The target is a PadR N-terminal domain-containing transcription regulator from Actinomycetes.

Target sequence: MDTPLREPTFLILTALAAQPMHGYGLIGEVAALSDNRVSLRPGTLYGALDRLVDAGLVEVDREEVVDGRLRRYYRLSPGGETTLRTETERLRRNVEAATTRLSKRPRAALPTTPRTAGGLA

Starting minibinder: GAEAALEKLLSEDQADYREYRRNVKRGQRELRREKGKLSEREEKRARRQDQDIQRFQWYLDDLEEELAAMQ

Here is the predicted structure of the unmutated complex.
């Protein structure tokens, strides 16, 4: 798979790499992993999980019935693990390239407070 | 406050549910039309999707109950 993962998909796989989780656990963990930049709505989550299970990247880990209601837990499949590892390595290379170039940029000098406070319009 | 935030969440998630259910059912109809007879794997996926629609409905029921308790 040569196409980069969309961030929500990457985060779902990352969350499942730690342990099997049910749907609401995933919404919370994706938010936590992204510092609240990614908030999955329920429909988006269910659609993404359905596609990931169909693609073989995620599996149903177990199902239980609590008070007459189905609760489904998901886990990362071997194929999902491979996909996540591949994407992680791609991202690592991109971060390295950016970090190297940013570390070489000149640092802008800022005026002192009297000059800064009154100096520019 | 809390009541207004819950009302907004419920309204948004009800719309999300309607779109989600509509998309799932449309996909199932199209697949059955194209193939006429679904494989065992495809039937299992359809059942899983139907269960997800029910699970989404249970989530909405819980939000409605919580809102009613605030009023």
């Amino acid at each position: 798979m040569d196409t980069p993962l969309r961030e929500p998909t990457f985060l779902i796989l990352t969350a499942l790499a730690a342990q099997p989780m049910h749907g609401y656990g995933l919404i919370g963990e994706v938010a936590a992993l992204s510092d609240n930049r990614v908030s999955l709505r329920p429909g988006t989550l269910y659609g993404a999980l359905d596609r990931l299970v169909d693609a073989g990247l995620v599996e149903v880990d177990r199902e239980e019935v609590v008070d007459g209601r189905l609760r489904r837990y998901y886990r990362l499949s071997p194929g999902g693990e491979t996909t996540l590892r591949t994407e992680t390595e791609r991202l690592r290379r991109n971060v390295e390239a950016a970090t190297t170039r940013l570390s070489k940029r000149p640092r802008a000098a800022l005026p002192t407070t009297p000059r800064t406070a009154g100096g520019l319009a | 406050g809390a009541e207004a935030a819950l009302e907004k969440l419920l309204s948004e998630d009800q719309a999300d549910y309607r779109e989600y259910r509509r998309n799932v059912k449309r996909g199932q109809r199209e697949l059955r039309r194209e193939k006429g007879k679904l494989s065992e794997r495809e039937e299992k996926r359809a059942r899983r999707q139907d269960q997800d629609i029910q699970r989404f409905q249970w989530y909405l029921d819980d939000l409605e109950e919580e809102l009613a308790a605030m009023q």

All the structures and effects described here are model predictions, and none has been checked by experiment.

We begin with R48->Q, in the binder's second helix, which is predicted to weaken binding greatly. R48 forms a salt bridge with the target's D50 and rests against its V53 and R72. Glutamine is shorter and uncharged, and with it the model cannot place the binder reliably, so arginine's reach and charge may both matter.

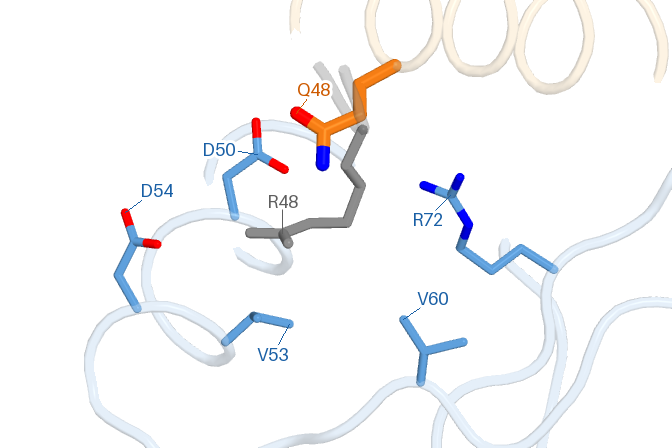
R48->Q near target D50, V53 and R72, with the old side chain in gray, the new one in orange and target residues in blue. These views use one predicted model apiece and draw its polar contacts as dashes; the text counts only contacts that most of the models share.

One turn back along that helix, R45->K is predicted to be strongly deleterious. R45 forms salt bridges with the target's D50 and D54, while the lysine variant has no dependable bound structure. Lysine keeps the charge, which suggests that arginine's broad guanidinium group is what spans these acids.

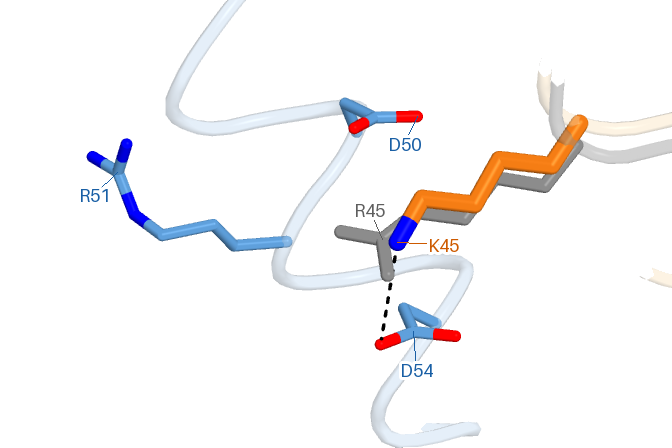
R45->K beside target D50, R51 and D54.

Further along the helix, Y59->I is predicted to weaken binding sharply. The binder's tyrosine lies against target Y24 and P42, and with isoleucine the arrangement of the complex becomes uncertain. Aromatic rings stack well on proline and on each other, which a branched aliphatic side chain may not reproduce.

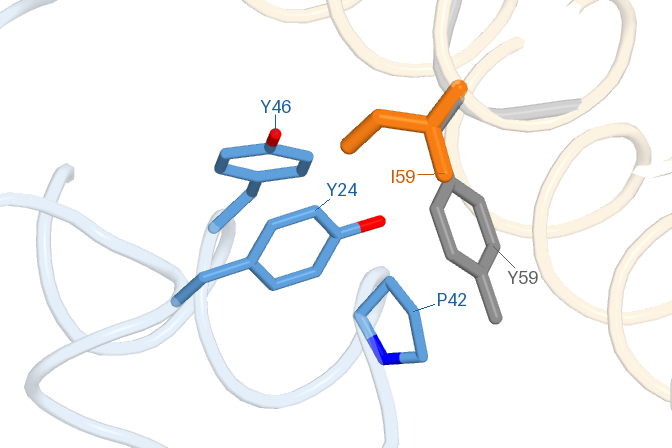
Y59->I, laid onto the earlier pose, with target Y24, P42 and Y46.

Y59->V is also predicted to be highly deleterious, and again no trustworthy complex emerges. Valine is smaller still and probably falls short of the target's Y24 and P42.

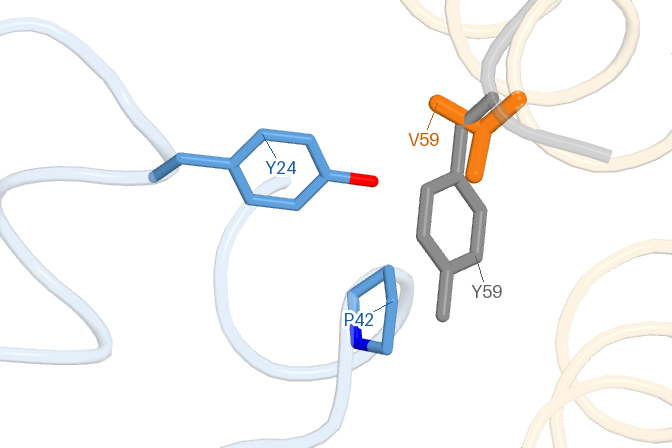
Y59->V, laid onto the earlier pose, with target Y24 and P42.

For R45->Y, the prediction is much weaker binding. Tyrosine can donate a hydrogen bond but cannot replace the salt bridges to target D50 and D54, and the model finds no convincing fit.

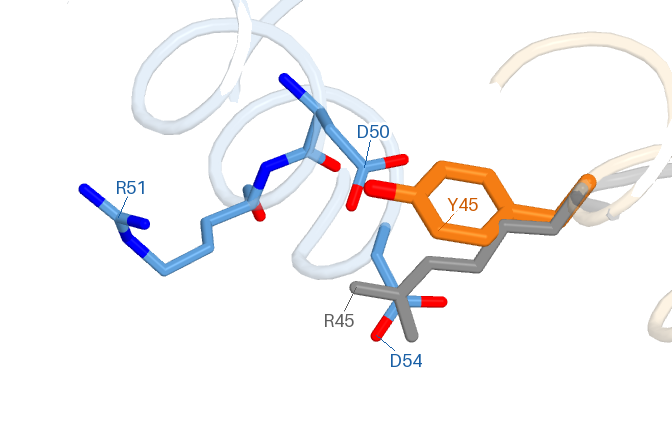
R45->Y, laid onto the earlier pose, with target D50, R51 and D54.

R45->V is predicted to be very deleterious as well, leaving the binder's position unresolved. A short, nonpolar side chain has little to offer the target's aspartates.

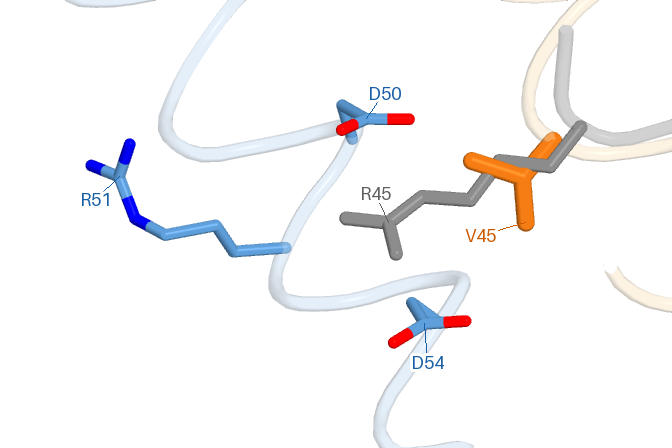
R45->V, laid onto the earlier pose, with target D50, R51 and D54.

Next, R55->E, also in the second helix, is predicted to strengthen binding greatly. The binder's arginine touches target Y46 and hydrogen-bonds to Y74, but it sits close to another positive charge, the target's R72. Glutamate stays against Y46 and hydrogen-bonds to it and to the backbone of R72. Elsewhere, binder D52 and D62 gain hydrogen bonds to target Y74 and Y24, respectively, while binder R48 and Q51 each give up some contact with R72. The likely benefit is that repulsion gives way to a well-matched polar group. This design becomes the running best.

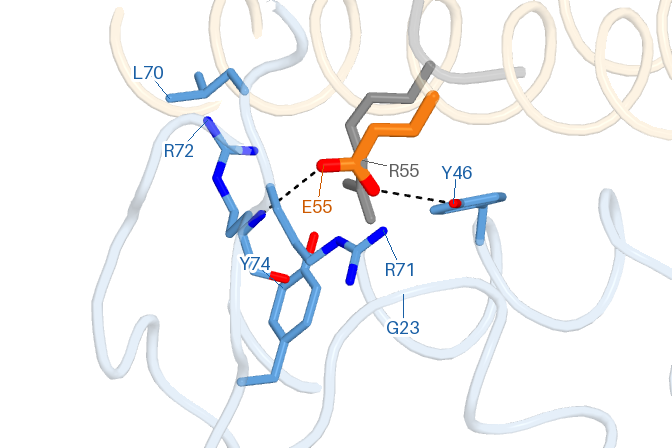
R55->E among target Y46, R72 and Y74.

On that background, R48->I is predicted to weaken binding substantially. Isoleucine keeps a backbone hydrogen bond to target R72 and leans on V60 and R72, but the salt bridge to D50 and the contact with V53 are gone. Nonpolar packing seems a poor substitute for what arginine supplies.

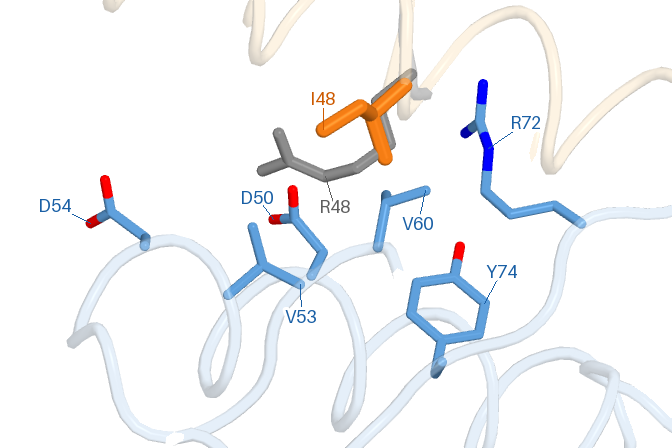
R48->I with target D50, V53, V60 and R72.

R45->L is predicted to be severely deleterious, with no reliable binding geometry. Like the other replacements here, leucine lacks the guanidinium group that pairs with target D50 and D54.

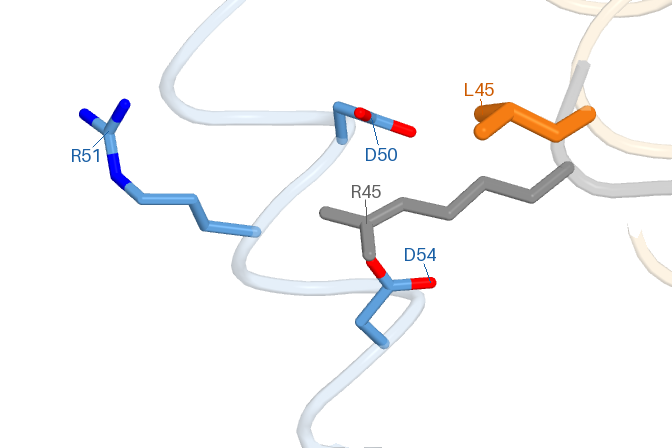
R45->L beside target D50, R51 and D54.

The charge reversal E43->R is predicted to be neutral. Although this position is in the binder's second helix, neither side chain makes lasting contact with the target. We keep E43.

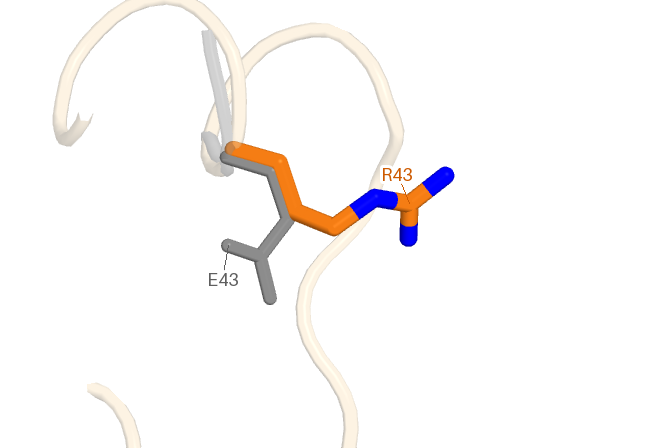
E43->R, with no target residue close enough to draw.

With R48->K, binding is predicted to weaken greatly. Lysine touches target V53 and Y74, but it loses the salt bridge to D50 and brings its charge near the target's R72. The hydrogen bonds from binder D52 to target Y74 and from binder D62 to target Y24 also disappear. Apparently a positive charge helps here only if it is delivered to the acid.

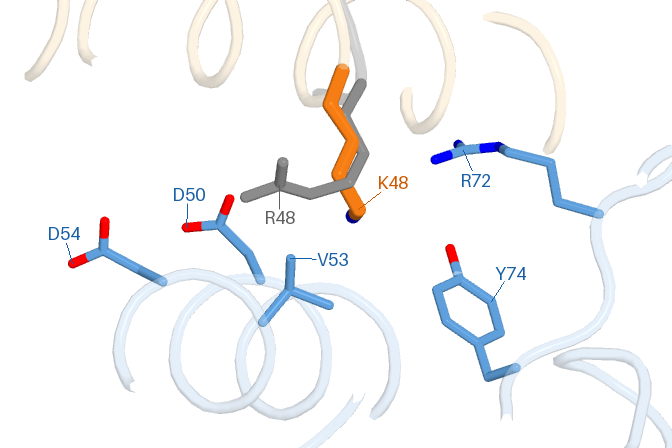
R48->K with target D50, V53, R72 and Y74.

D52->L, in the middle of the second helix, is predicted to be beneficial. The binder's aspartate touches target Y46, forms a salt bridge with R72 and hydrogen-bonds to Y74. Leucine trades those polar links for packing against Y46 and D50. Meanwhile, binder E55 takes over the salt bridge to R72, and binder R48 gains one to target D54. There are other losses: binder R41 and E55 drop hydrogen bonds to the target's D54 backbone and Y46, respectively, and binder Q51 leaves target L70.

Why might the trade pay? Leucine suits an aromatic neighbor, favors a helix, and removes a negative charge from beside the target's D50. The running best now carries both E55 and L52.

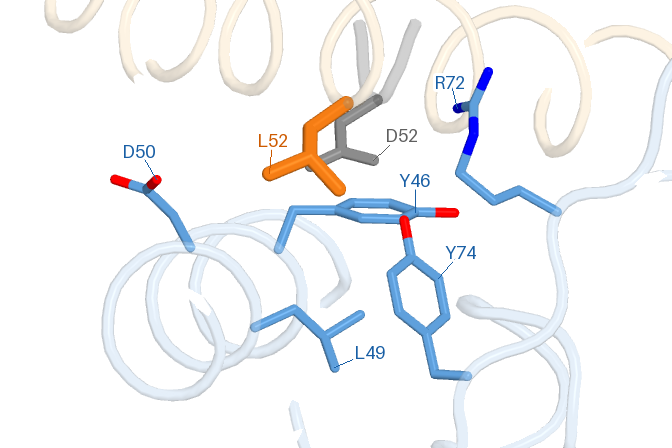
D52->L with target Y46, D50, R72 and Y74.

The same residue one turn along, E55->L, is predicted to weaken binding considerably. In the running best, E55 lies against target Y46, R72 and Y74, with a salt bridge to R72 and a hydrogen bond to Y74. Leucine only rests on L70 and R72. Other contacts shift, with the target's R41 pairing with binder E12 and D13 instead of D16, but this evidently does not compensate. Merely avoiding a positive charge at binder position 55 seems insufficient.

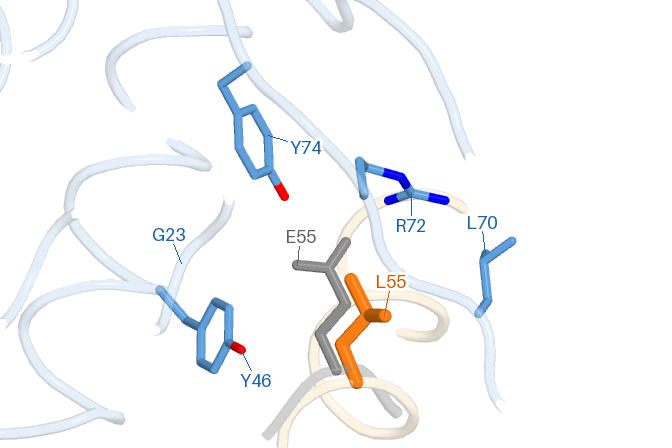
E55->L with target Y46, L70, R72 and Y74.

Toward the end of the second helix, W58->N is predicted to leave binding essentially unchanged. Tryptophan covers target R69 and L70. Asparagine still touches R69 and hydrogen-bonds to the L70 backbone, and binder R41 regains its bond to the target's D54 backbone. Polar contacts may offset the lost packing. W58 stays.

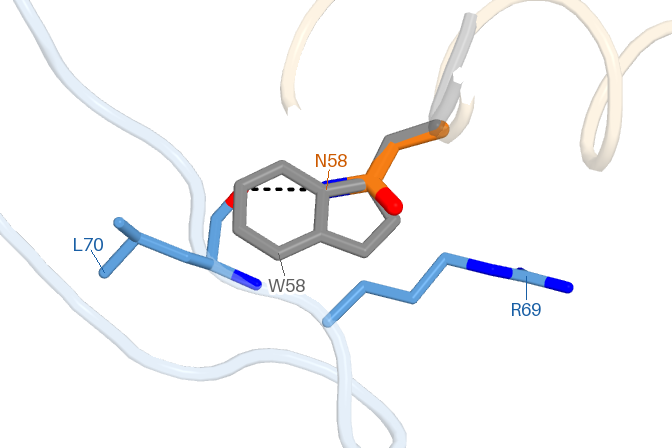
W58->N beside target R69 and L70.

D61->A, a turn further on, is predicted to be neutral too. A salt bridge with target R69 becomes a simple touch. That bridge may be dispensable because other binder acids lie near R69. The running best retains D61.

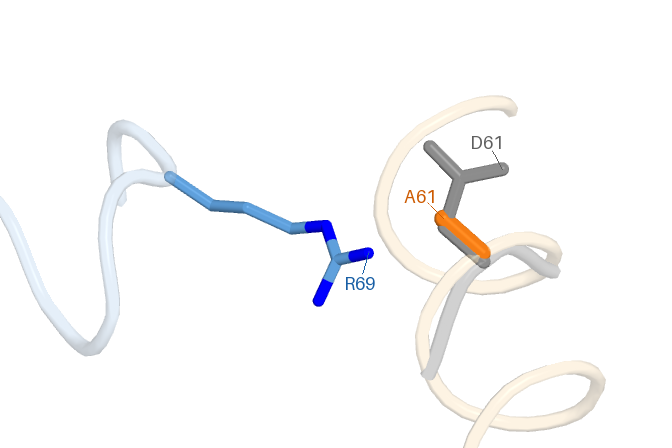
D61->A beside target R69.

A large loss of binding is predicted for E55->F. The ring contacts target Y46, L70 and R72, but can form neither the salt bridge to R72 nor the hydrogen bond to Y74. Binder D62 also loses its salt bridge to target R71. As with leucine, hydrophobic bulk does not appear to replace the carboxylate.

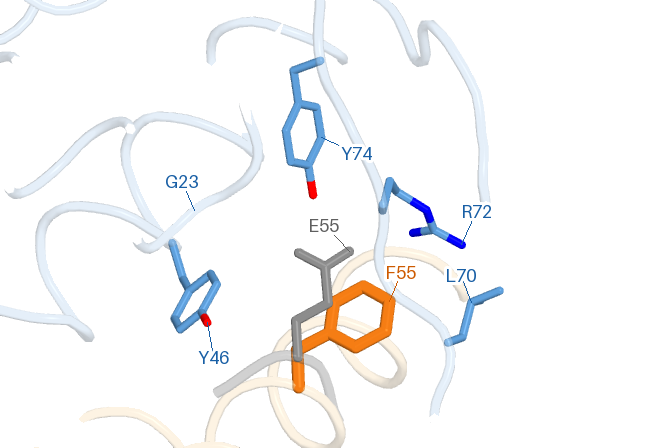
E55->F with target Y46, L70, R72 and Y74.

L52->F is predicted to have little effect. Phenylalanine keeps leucine's contacts with target Y46 and D50 and extends to L49 and Y74. However, binder E55 no longer packs against Y74, and binder D61 loses its salt bridge to target R69, so gains and losses may cancel. We carry L52 forward.

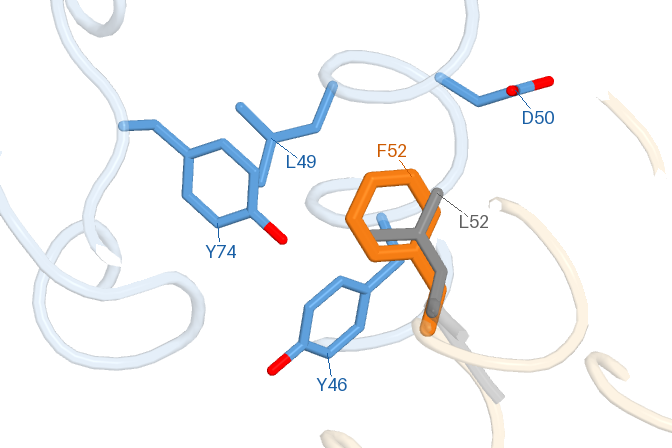
L52->F with target Y46, L49, D50 and Y74.

In the binder's loop, K37->E is predicted to be neutral. Neither residue engages the target consistently, which probably explains why the charge makes no difference. K37 remains.

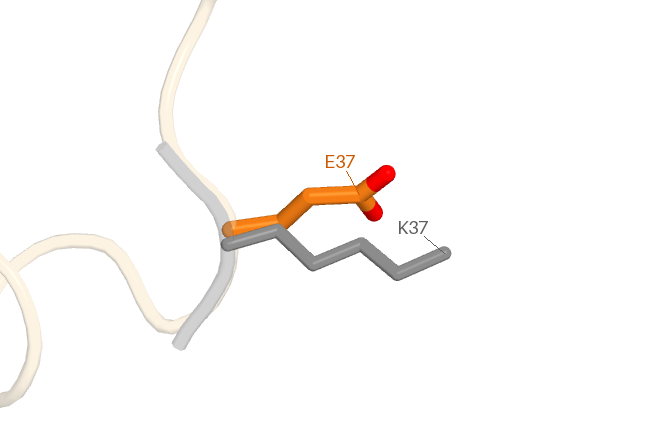
K37->E, with no target residue within drawing range.

Tried again with L52 in place, E43->R is once more predicted to leave binding about the same. The position still has no stable partner on the target, and the edit is not kept.

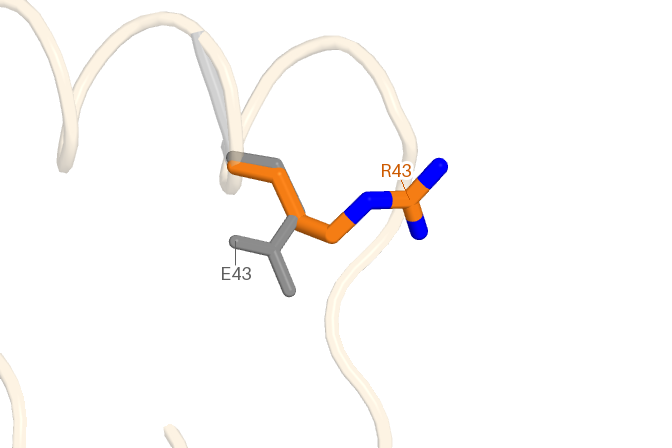
E43->R, shown without any nearby target residue.

The overall best design therefore carries R55->E and D52->L. Its interface is modelled with confidence, and it is predicted to bind far more strongly than the starting design.

Final sequence: GAEAALEKLLSEDQADYREYRRNVKRGQRELRREKGKLSEREEKRARRQDQLIQEFQWYLDDLEEELAAMQ

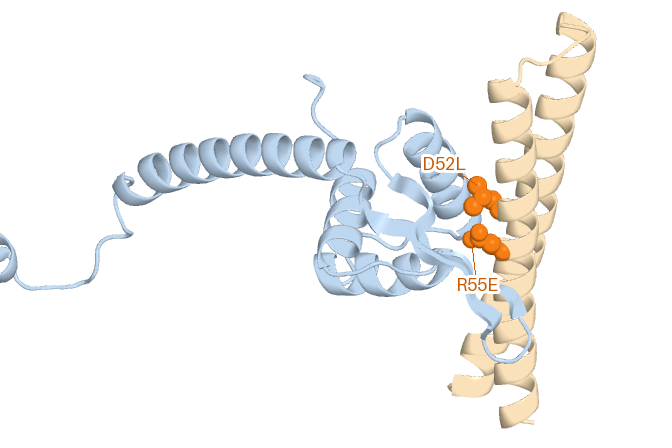
The final complex, with the target in pale blue, the binder in pale orange and the changed side chains as orange spheres.

So what does this target want? The predictions favor arginines at binder positions 45 and 48, facing the target's D50 and D54, and even lysine is a poor substitute. They favor glutamate at binder 55, paired with target R72 and Y74, and a hydrophobic residue at binder 52, leucine or phenylalanine, against target Y46. At binder 59 they favor keeping the tyrosine that meets target Y24 and P42.

The modelled interface also includes binder Y20 and F56 against target G43 and Y46, binder D16 paired with target R41, and binder D62 with target R69 and R71, though no trial edits those positions. Binder positions 37, 43, 58 and 61 tolerate the edits tried. The predictions argue against replacing R45 or R48, putting a small branched residue at 59, or facing the target's R72 with a positive or purely hydrophobic side chain at 55.